User: The target is a YbjQ family protein from Adlercreutzia, possibly a single domain of it: MGAVTEEVDNLRERVDRRDEAALDTFARTDAAATQENAAKIQFLSDLEKNPQLLLTTAGSSFDGFRVIEYLDTISTDGMVGSGIPSAVDAVAADLTGQRSMELAQKMERAKRIAWEELLWRAHQRGADGVLGVRYDVYMPYAGLFGASVTATAVKLDR

The starting design is a 66-residue minibinder: SIPEYLFTGEQFQRGLEFARSYAGDMPIAPEEMFAIGGEFAQLQLDNASREEVRELLRKTREIAAR

The two are predicted to dock like this:
């Protein structure tokens, strides 16, 4: 009776210590991520107001501008998904055209997320433009939709 | 309605790494681990409270114990 109670109390204390350590780690990484995300949001807002800040193309050049430096090939991902256990429900409830429309909207969101991250990283590299924009879509597991975007970041003469 | 989360691959990777670090040797299927990782990524994006994160830790243990 007492030995079983003591064992339960010891197990609870180990779980509590593990949880507190994990929560402290989460809080530290959360603060850093919040600062970077704010800067990204500000840049994307600026770019919406002035598209000339970062030119984009699926092609290999920009009319009126010459590429003077190739900075990097950038690849980013965006993901849209459901939480536990909704991912199981989504797979099990595959339905007619209404369900297909919802999935298409998720893929468009995933593409936009990847695209915005690519623009942000290109900006961080000091790029004037991105070339050869390509999208790939995938599903790493049921209920999680991903899009990958790849482009080459460049400096332009101006 | 079904909860939806939106993140970059880096945000997902950070969430997944956090989930794997917490889970350690817990018997969690790969699909469940991916879902848990995505939920951690979303909690970070939402600046979730300590209690909200603690609830996800408890849920992770429940999944492993089933």
């Amino acid at each position: 009776m007492g030995a079983v109670t003591e064992e339960v109390d010891n197990l609870r204390e180990r779980v509590d210590r593990r949880d507190e350590a994990a929560l402290d780690t989460f809080a530290r990484t959360d603060a850093a991520a919040t600062q970077e995300n704010a800067a990204k949001i500000q840049f994307l807002s600026d770019l919406e107001k002035n598209p000339q800040l970062l030119l984009t193309t699926a092609g290999s050049s920009f009319d009126g501008f010459r590429v003077i430096e190739y900075l990097d090939t950038i690849s980013t991902d965006g993901m849209v998904g459901s939480g536990i256990p909704s991912a199981v429900d989504a797979v099990a409830a595959d339905l007619t055209g209404q369900r297909s429309m919802e999935l298409a909207q998720k893929m468009e969101r995933a593409k936009r997320i990847a695209w915005e991250e690519l623009l942000w990283r290109a900006h961080q590299r000091g790029a004037d433009g991105v070339l050869g924009v390509r999208y790939d879509v995938y599903m790493p597991y049921a209920g999680l939709f991903g899009a990958s975007v790849t482009a080459t970041a460049v400096k332009l003469d101006r | 309605s079904i909860p939806e989360y939106l993140f970059t691959g880096e945000q997902f990777q950070r969430g997944l790494e956090f989930a794997r670090s917490y889970a350690g040797d817990m018997p969690i299927a790969p699909e469940e681990m991916f879902a848990i990782g995505g939920e951690f990524a979303q909690l970070q994006l939402d600046n979730a409270s300590r209690e909200e994160v603690r609830e996800l830790l408890r849920k992770t243990r429940e999944i492993a114990a089933r």

How does it sit?

Model: All structures and changes in binding here are predictions, not measurements. The binder's Y5, F7 and G9 form backbone hydrogen bonds with G81, M79 and D77 along a target strand. Its helices cover a target helix, with F18, F40 and V53 against F26, and Y22 against R18, D19 and A22. Binder R50, R54 and R61 form salt bridges with that helix's acidic residues. This design is the initial reference.

User: What does Q to R at position 44 do?

Model: Predicted binding is about the same. In the binder's second helix, Q44 lies against target F26, D30 and A33 and hydrogen-bonds to T29. Arginine keeps F26 and T29 but loses the others, forming no salt bridge with D30. The reference stays.

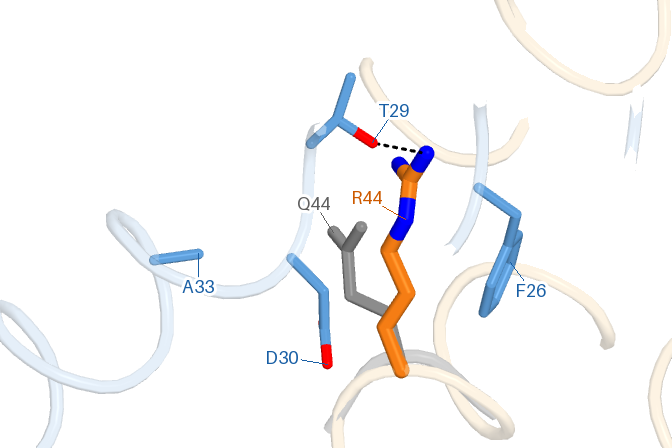
Q to R at position 44, with the old side chain gray, the new one orange, and target F26, T29, D30 and A33 blue. The close-ups each come from a single predicted structure, whose polar contacts are dashed; some don't hold up in repeat predictions, and the text doesn't count them.

User: And A to L at position 35, in the same helix?

Model: The modelled interaction hardly changes, so alanine remains. It grazes target I84 and Y141, while leucine only brushes I84 and P85, apparently burying little extra surface.

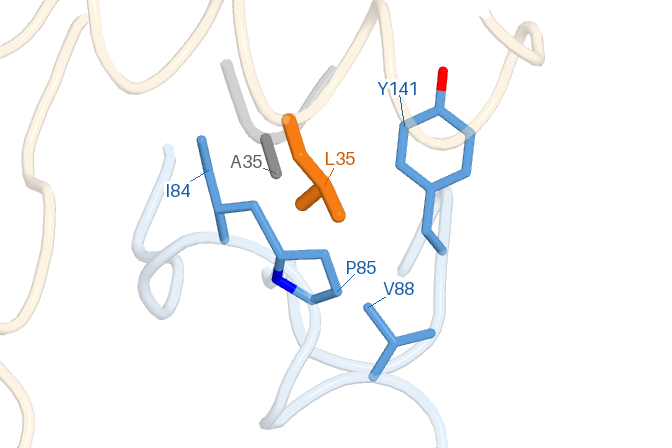
A to L at position 35, with target I84, P85, V88 and Y141.

User: Y to F at position 22?

Model: It comes out level in the prediction and is not kept. This first-helix residue retains its backbone hydrogen bond to target R18 and its contact with A22, but loses the hydrogen bond to D19 and the packing against R18 and D19. Binder R61 also ends up near the like-charged R18. The hydroxyl seems dispensable.

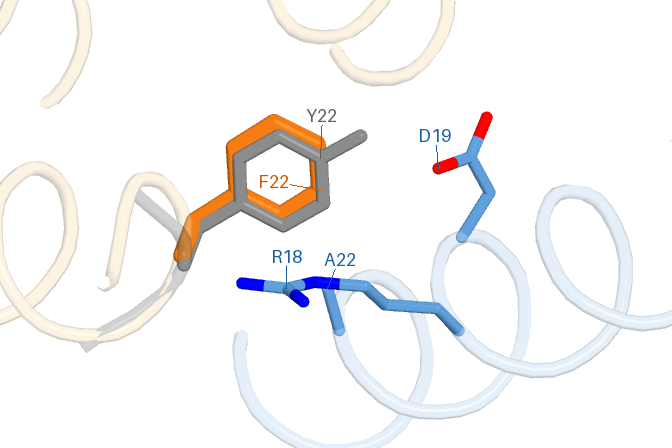
Y to F at position 22, with target R18, D19 and A22.

User: What about Y to R at position 5, in the binder's strand?

Model: Predicted affinity holds steady, and the reference stands. Arginine preserves the backbone bond to target G81 and the packing on G81 and G83, while binder I2 picks up S82. Backbone pairing probably matters more here than the ring.

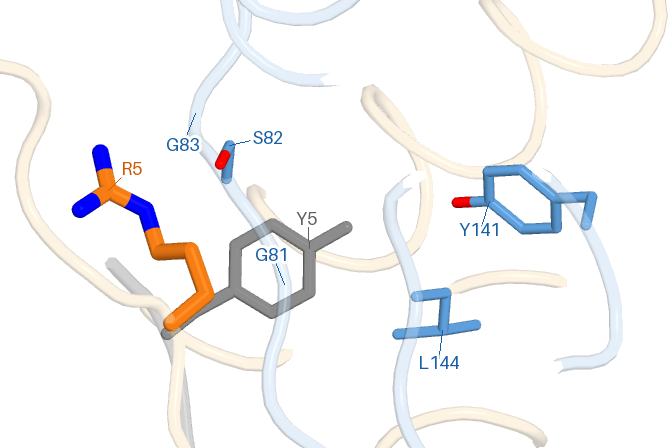
Y to R at position 5, with target G81, S82, G83, Y141 and L144.

User: K to M at position 59?

Model: No real change is predicted, so lysine stays. Neither side chain at this third-helix position touches the target consistently. Binder E4 loses contact with target V80, at no evident cost.

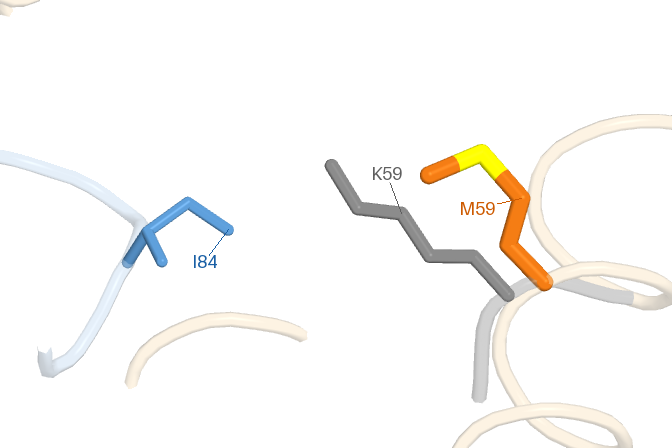
K to M at position 59, with target I84.

User: The next step pairs P to R at position 3 with L to E at position 6.

Model: Together they are predicted to boost binding, and this becomes the reference. In the binder's opening loop, P3 only skims target G81 to G83, whereas R3 makes a backbone hydrogen bond with G83. Unlike proline, arginine has a backbone NH, which may help extend the strand pairing. In the strand, E6 keeps leucine's packing on target V80 and I113 and adds a salt bridge to R109, though binder E4 lets go of V80. Either mutation, or both, could be responsible.

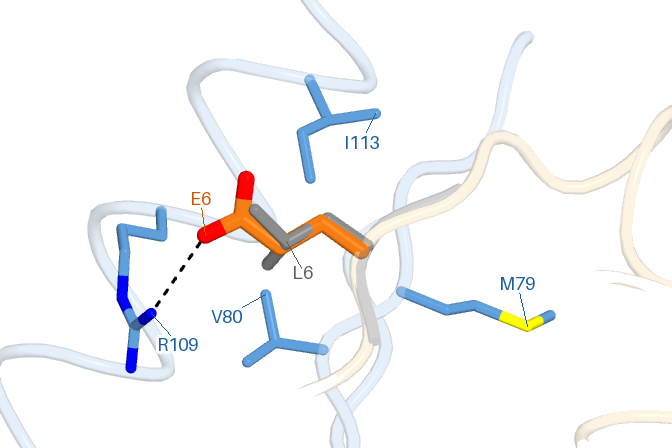
L to E at position 6, with target M79, V80, R109 and I113.

User: L to N at position 45?

Model: The modelled interaction gets stronger, so N45 joins the reference. Neither residue at this second-helix position has a lasting target contact, but nearby binder N47 gains a hydrogen bond to target D30. The effect may be indirect, through how the following loop settles.

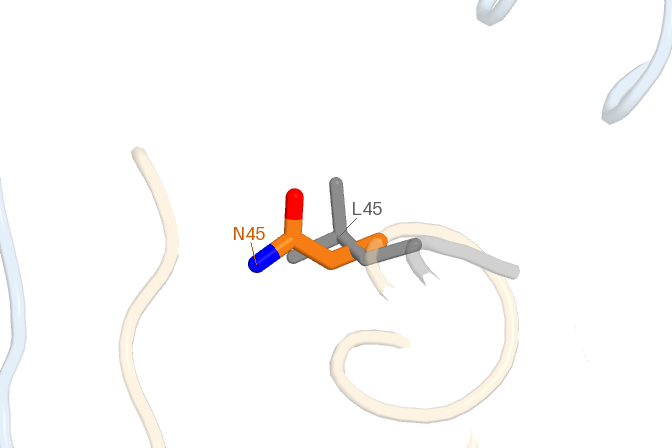
L to N at position 45, with no target residue close enough to show.

User: What does Q to R at position 44 do in this background?

Model: It ties with the reference in the prediction and is dropped. Arginine trades packing on target D30 and A33 for contact with F26 and a hydrogen bond to T29. Binder N47 loses its bonds to D30 and T34, while Y5 gains contact with target S82. These shifts may cancel out.

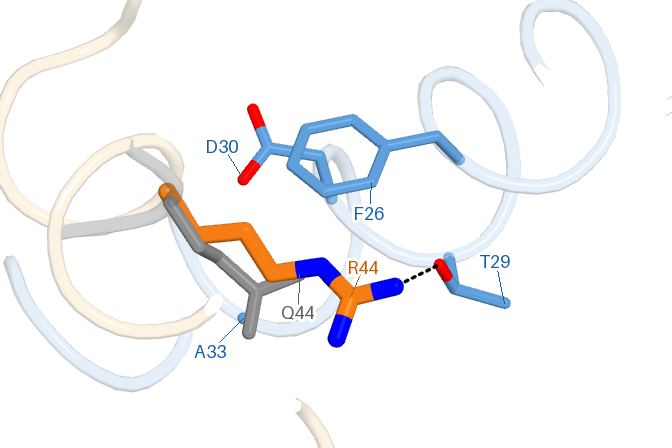
Q to R at position 44, with target F26, T29, D30 and A33.

User: E to D at position 32?

Model: Predicted affinity is essentially unchanged, and E32 stays. The mutation shortens an acidic side chain in the second helix, and neither form engages the target steadily.

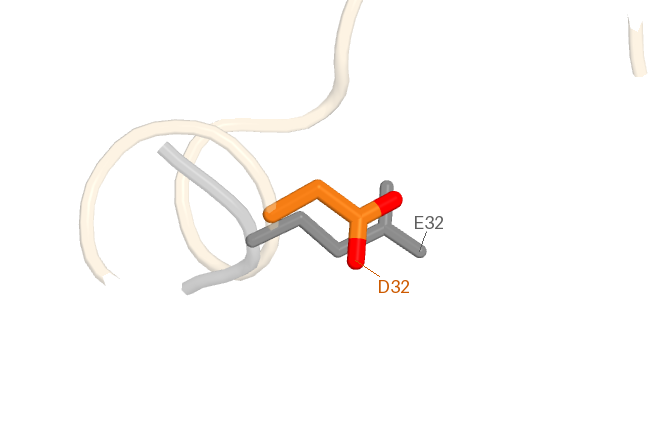
E to D at position 32, with no target residue within range.

User: How about G to I at position 9 with N to R at position 47?

Model: The pair comes out behind in the prediction and is discarded. At the start of the first helix, I9 keeps the backbone bond to target D77 and adds packing on D77 and M79. In the loop, R47 replaces the hydrogen bond to target D30 with a salt bridge, and keeps the bond to T34 while also leaning on it. These added contacts don't explain the decline. A branched residue may strain a backbone suited to glycine, but neither mutation is tested alone.

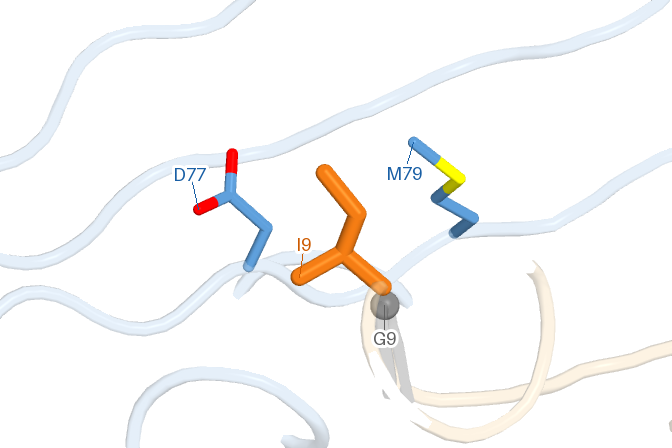
G to I at position 9, with target D77 and M79.

User: Y to R at position 22?

Model: Predicted affinity decreases sharply, so tyrosine remains. Arginine hydrogen-bonds to the backbone of target R18 and touches A22, but loses the packing on R18 and D19 and the bond to D19. Binder F18 loses target T25, although I2 and Y5 gain S82. Phenylalanine gives up the same R18 and D19 contacts harmlessly, so the likelier cause is losing the aromatic ring or placing a positive charge beside R18.

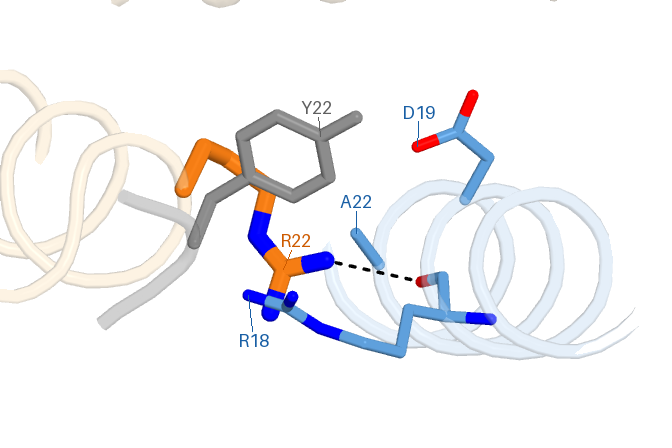
Y to R at position 22, with target R18, D19 and A22.

User: F to L at position 34 together with R to I at position 54?

Model: This step is predicted to diminish binding, and the reference holds. L34, in the second helix, still touches target Y141. I54, in the third, still touches L23 but cannot form arginine's salt bridge to E20. Binder F12 gains Y141, but F40 loses F26, L57 loses L23, and R50 loses its bridge to D24. The grip on the target helix appears to loosen, though the blame cannot be divided between the mutations.

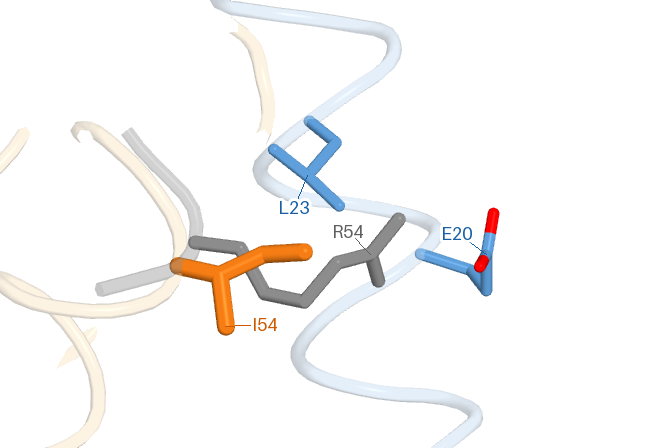
R to I at position 54, with target E20 and L23.

User: F to D at position 12?

Model: The modelled interaction gets weaker, and the mutation is left out. Both residues lie against target M79 from the binder's first helix, so the contacts alone give no reason. Putting a negative charge against that nonpolar side chain is plausibly costly.

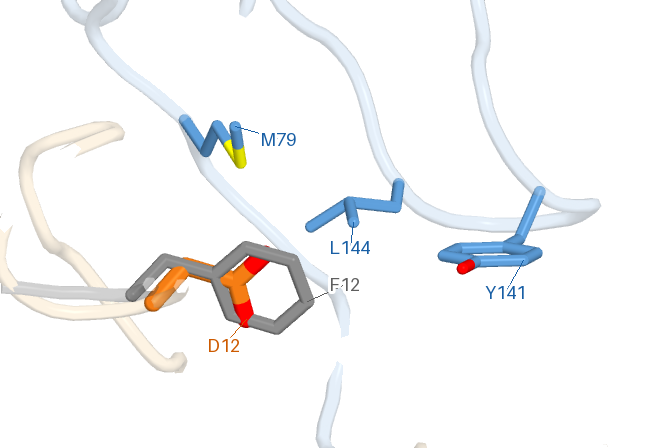
F to D at position 12, with target M79, Y141 and L144.

User: R to S at position 14?

Model: It makes little difference to predicted binding, so R14 stays. Arginine just reaches target A33 and serine just reaches T29, suggesting that this first-helix position is peripheral. Binder F12 gains contact with target Y141, without evident benefit.

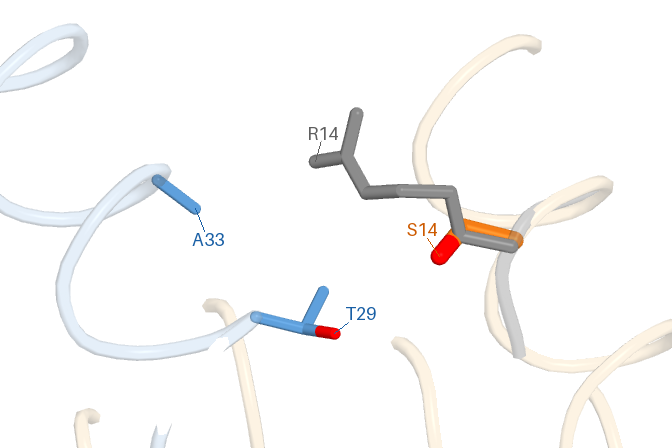
R to S at position 14, with target T29 and A33.

User: F to H at position 12?

Model: Predicted affinity increases, making this the new reference. Phenylalanine rests on target M79, while histidine has no persistent target contact, so contacts don't account for the gain. Given aspartate's result, the site may suit a polar, mostly neutral ring but not a negative charge.

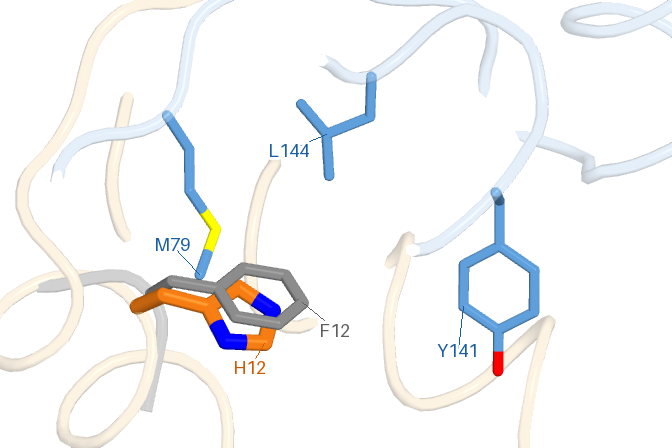
F to H at position 12, with target M79, Y141 and L144.

User: And E to D at position 32 on this reference?

Model: The prediction is again level, and glutamate is retained. Both acids still lack any stable contact with the target.

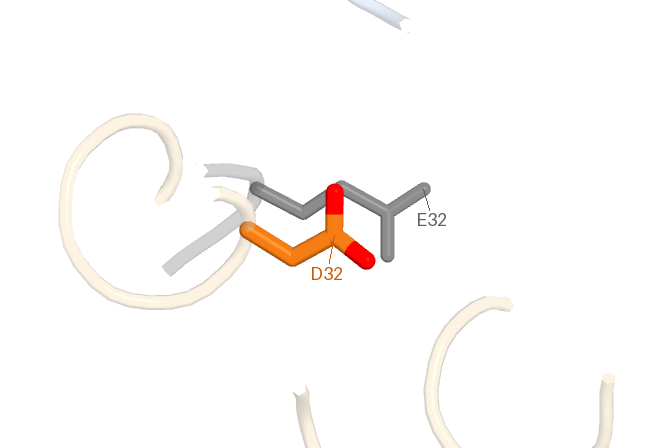
E to D at position 32, with no target residue near enough to draw.

User: Which design is best overall, and what does this target want?

Model: The best carries P to R at position 3, L to E at position 6, F to H at position 12 and L to N at position 45: SIREYEFTGEQHQRGLEFARSYAGDMPIAPEEMFAIGGEFAQLQNDNASREEVRELLRKTREIAAR

It comes out far ahead of the start in the prediction, with a confidently modelled interface.

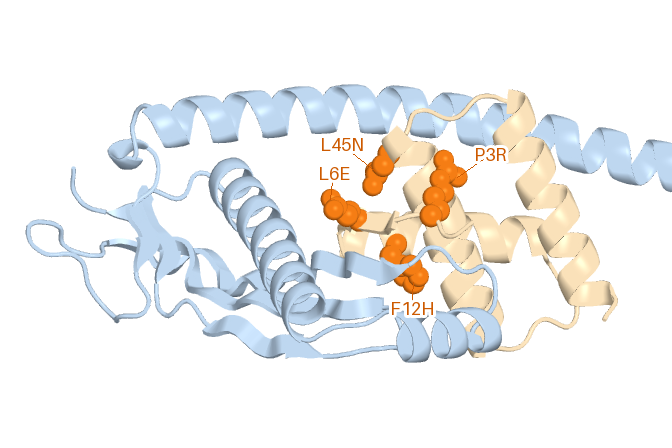
The whole final complex, with the target pale blue, the binder pale orange and the mutated side chains as orange spheres.

The predictions favor backbone pairing from binder positions 3, 5, 7 and 9 to target G83, G81, M79 and D77. Position 5 accepts tyrosine or arginine. The favored strand combines a non-proline residue at 3 with glutamate at 6, facing target R109.

On the target helix, they favor an aromatic ring at binder position 22. The best design also keeps hydrophobic F18, F40, V53 and L57 over target F26 and L23, and positive R50, R54 and R61 opposite E20, D24 and D19. Binder F34 rests against target Y141, and N47 hydrogen-bonds to D30 and T34. Histidine at 12 and asparagine at 45 are preferred despite lacking steady contacts, while the substitutions at 14, 32, 35, 44 and 59 matter little.

The predictions argue against arginine at 22 above all, and also against aspartate at 12, isoleucine at 9 combined with arginine at 47, and leucine at 34 combined with isoleucine at 54.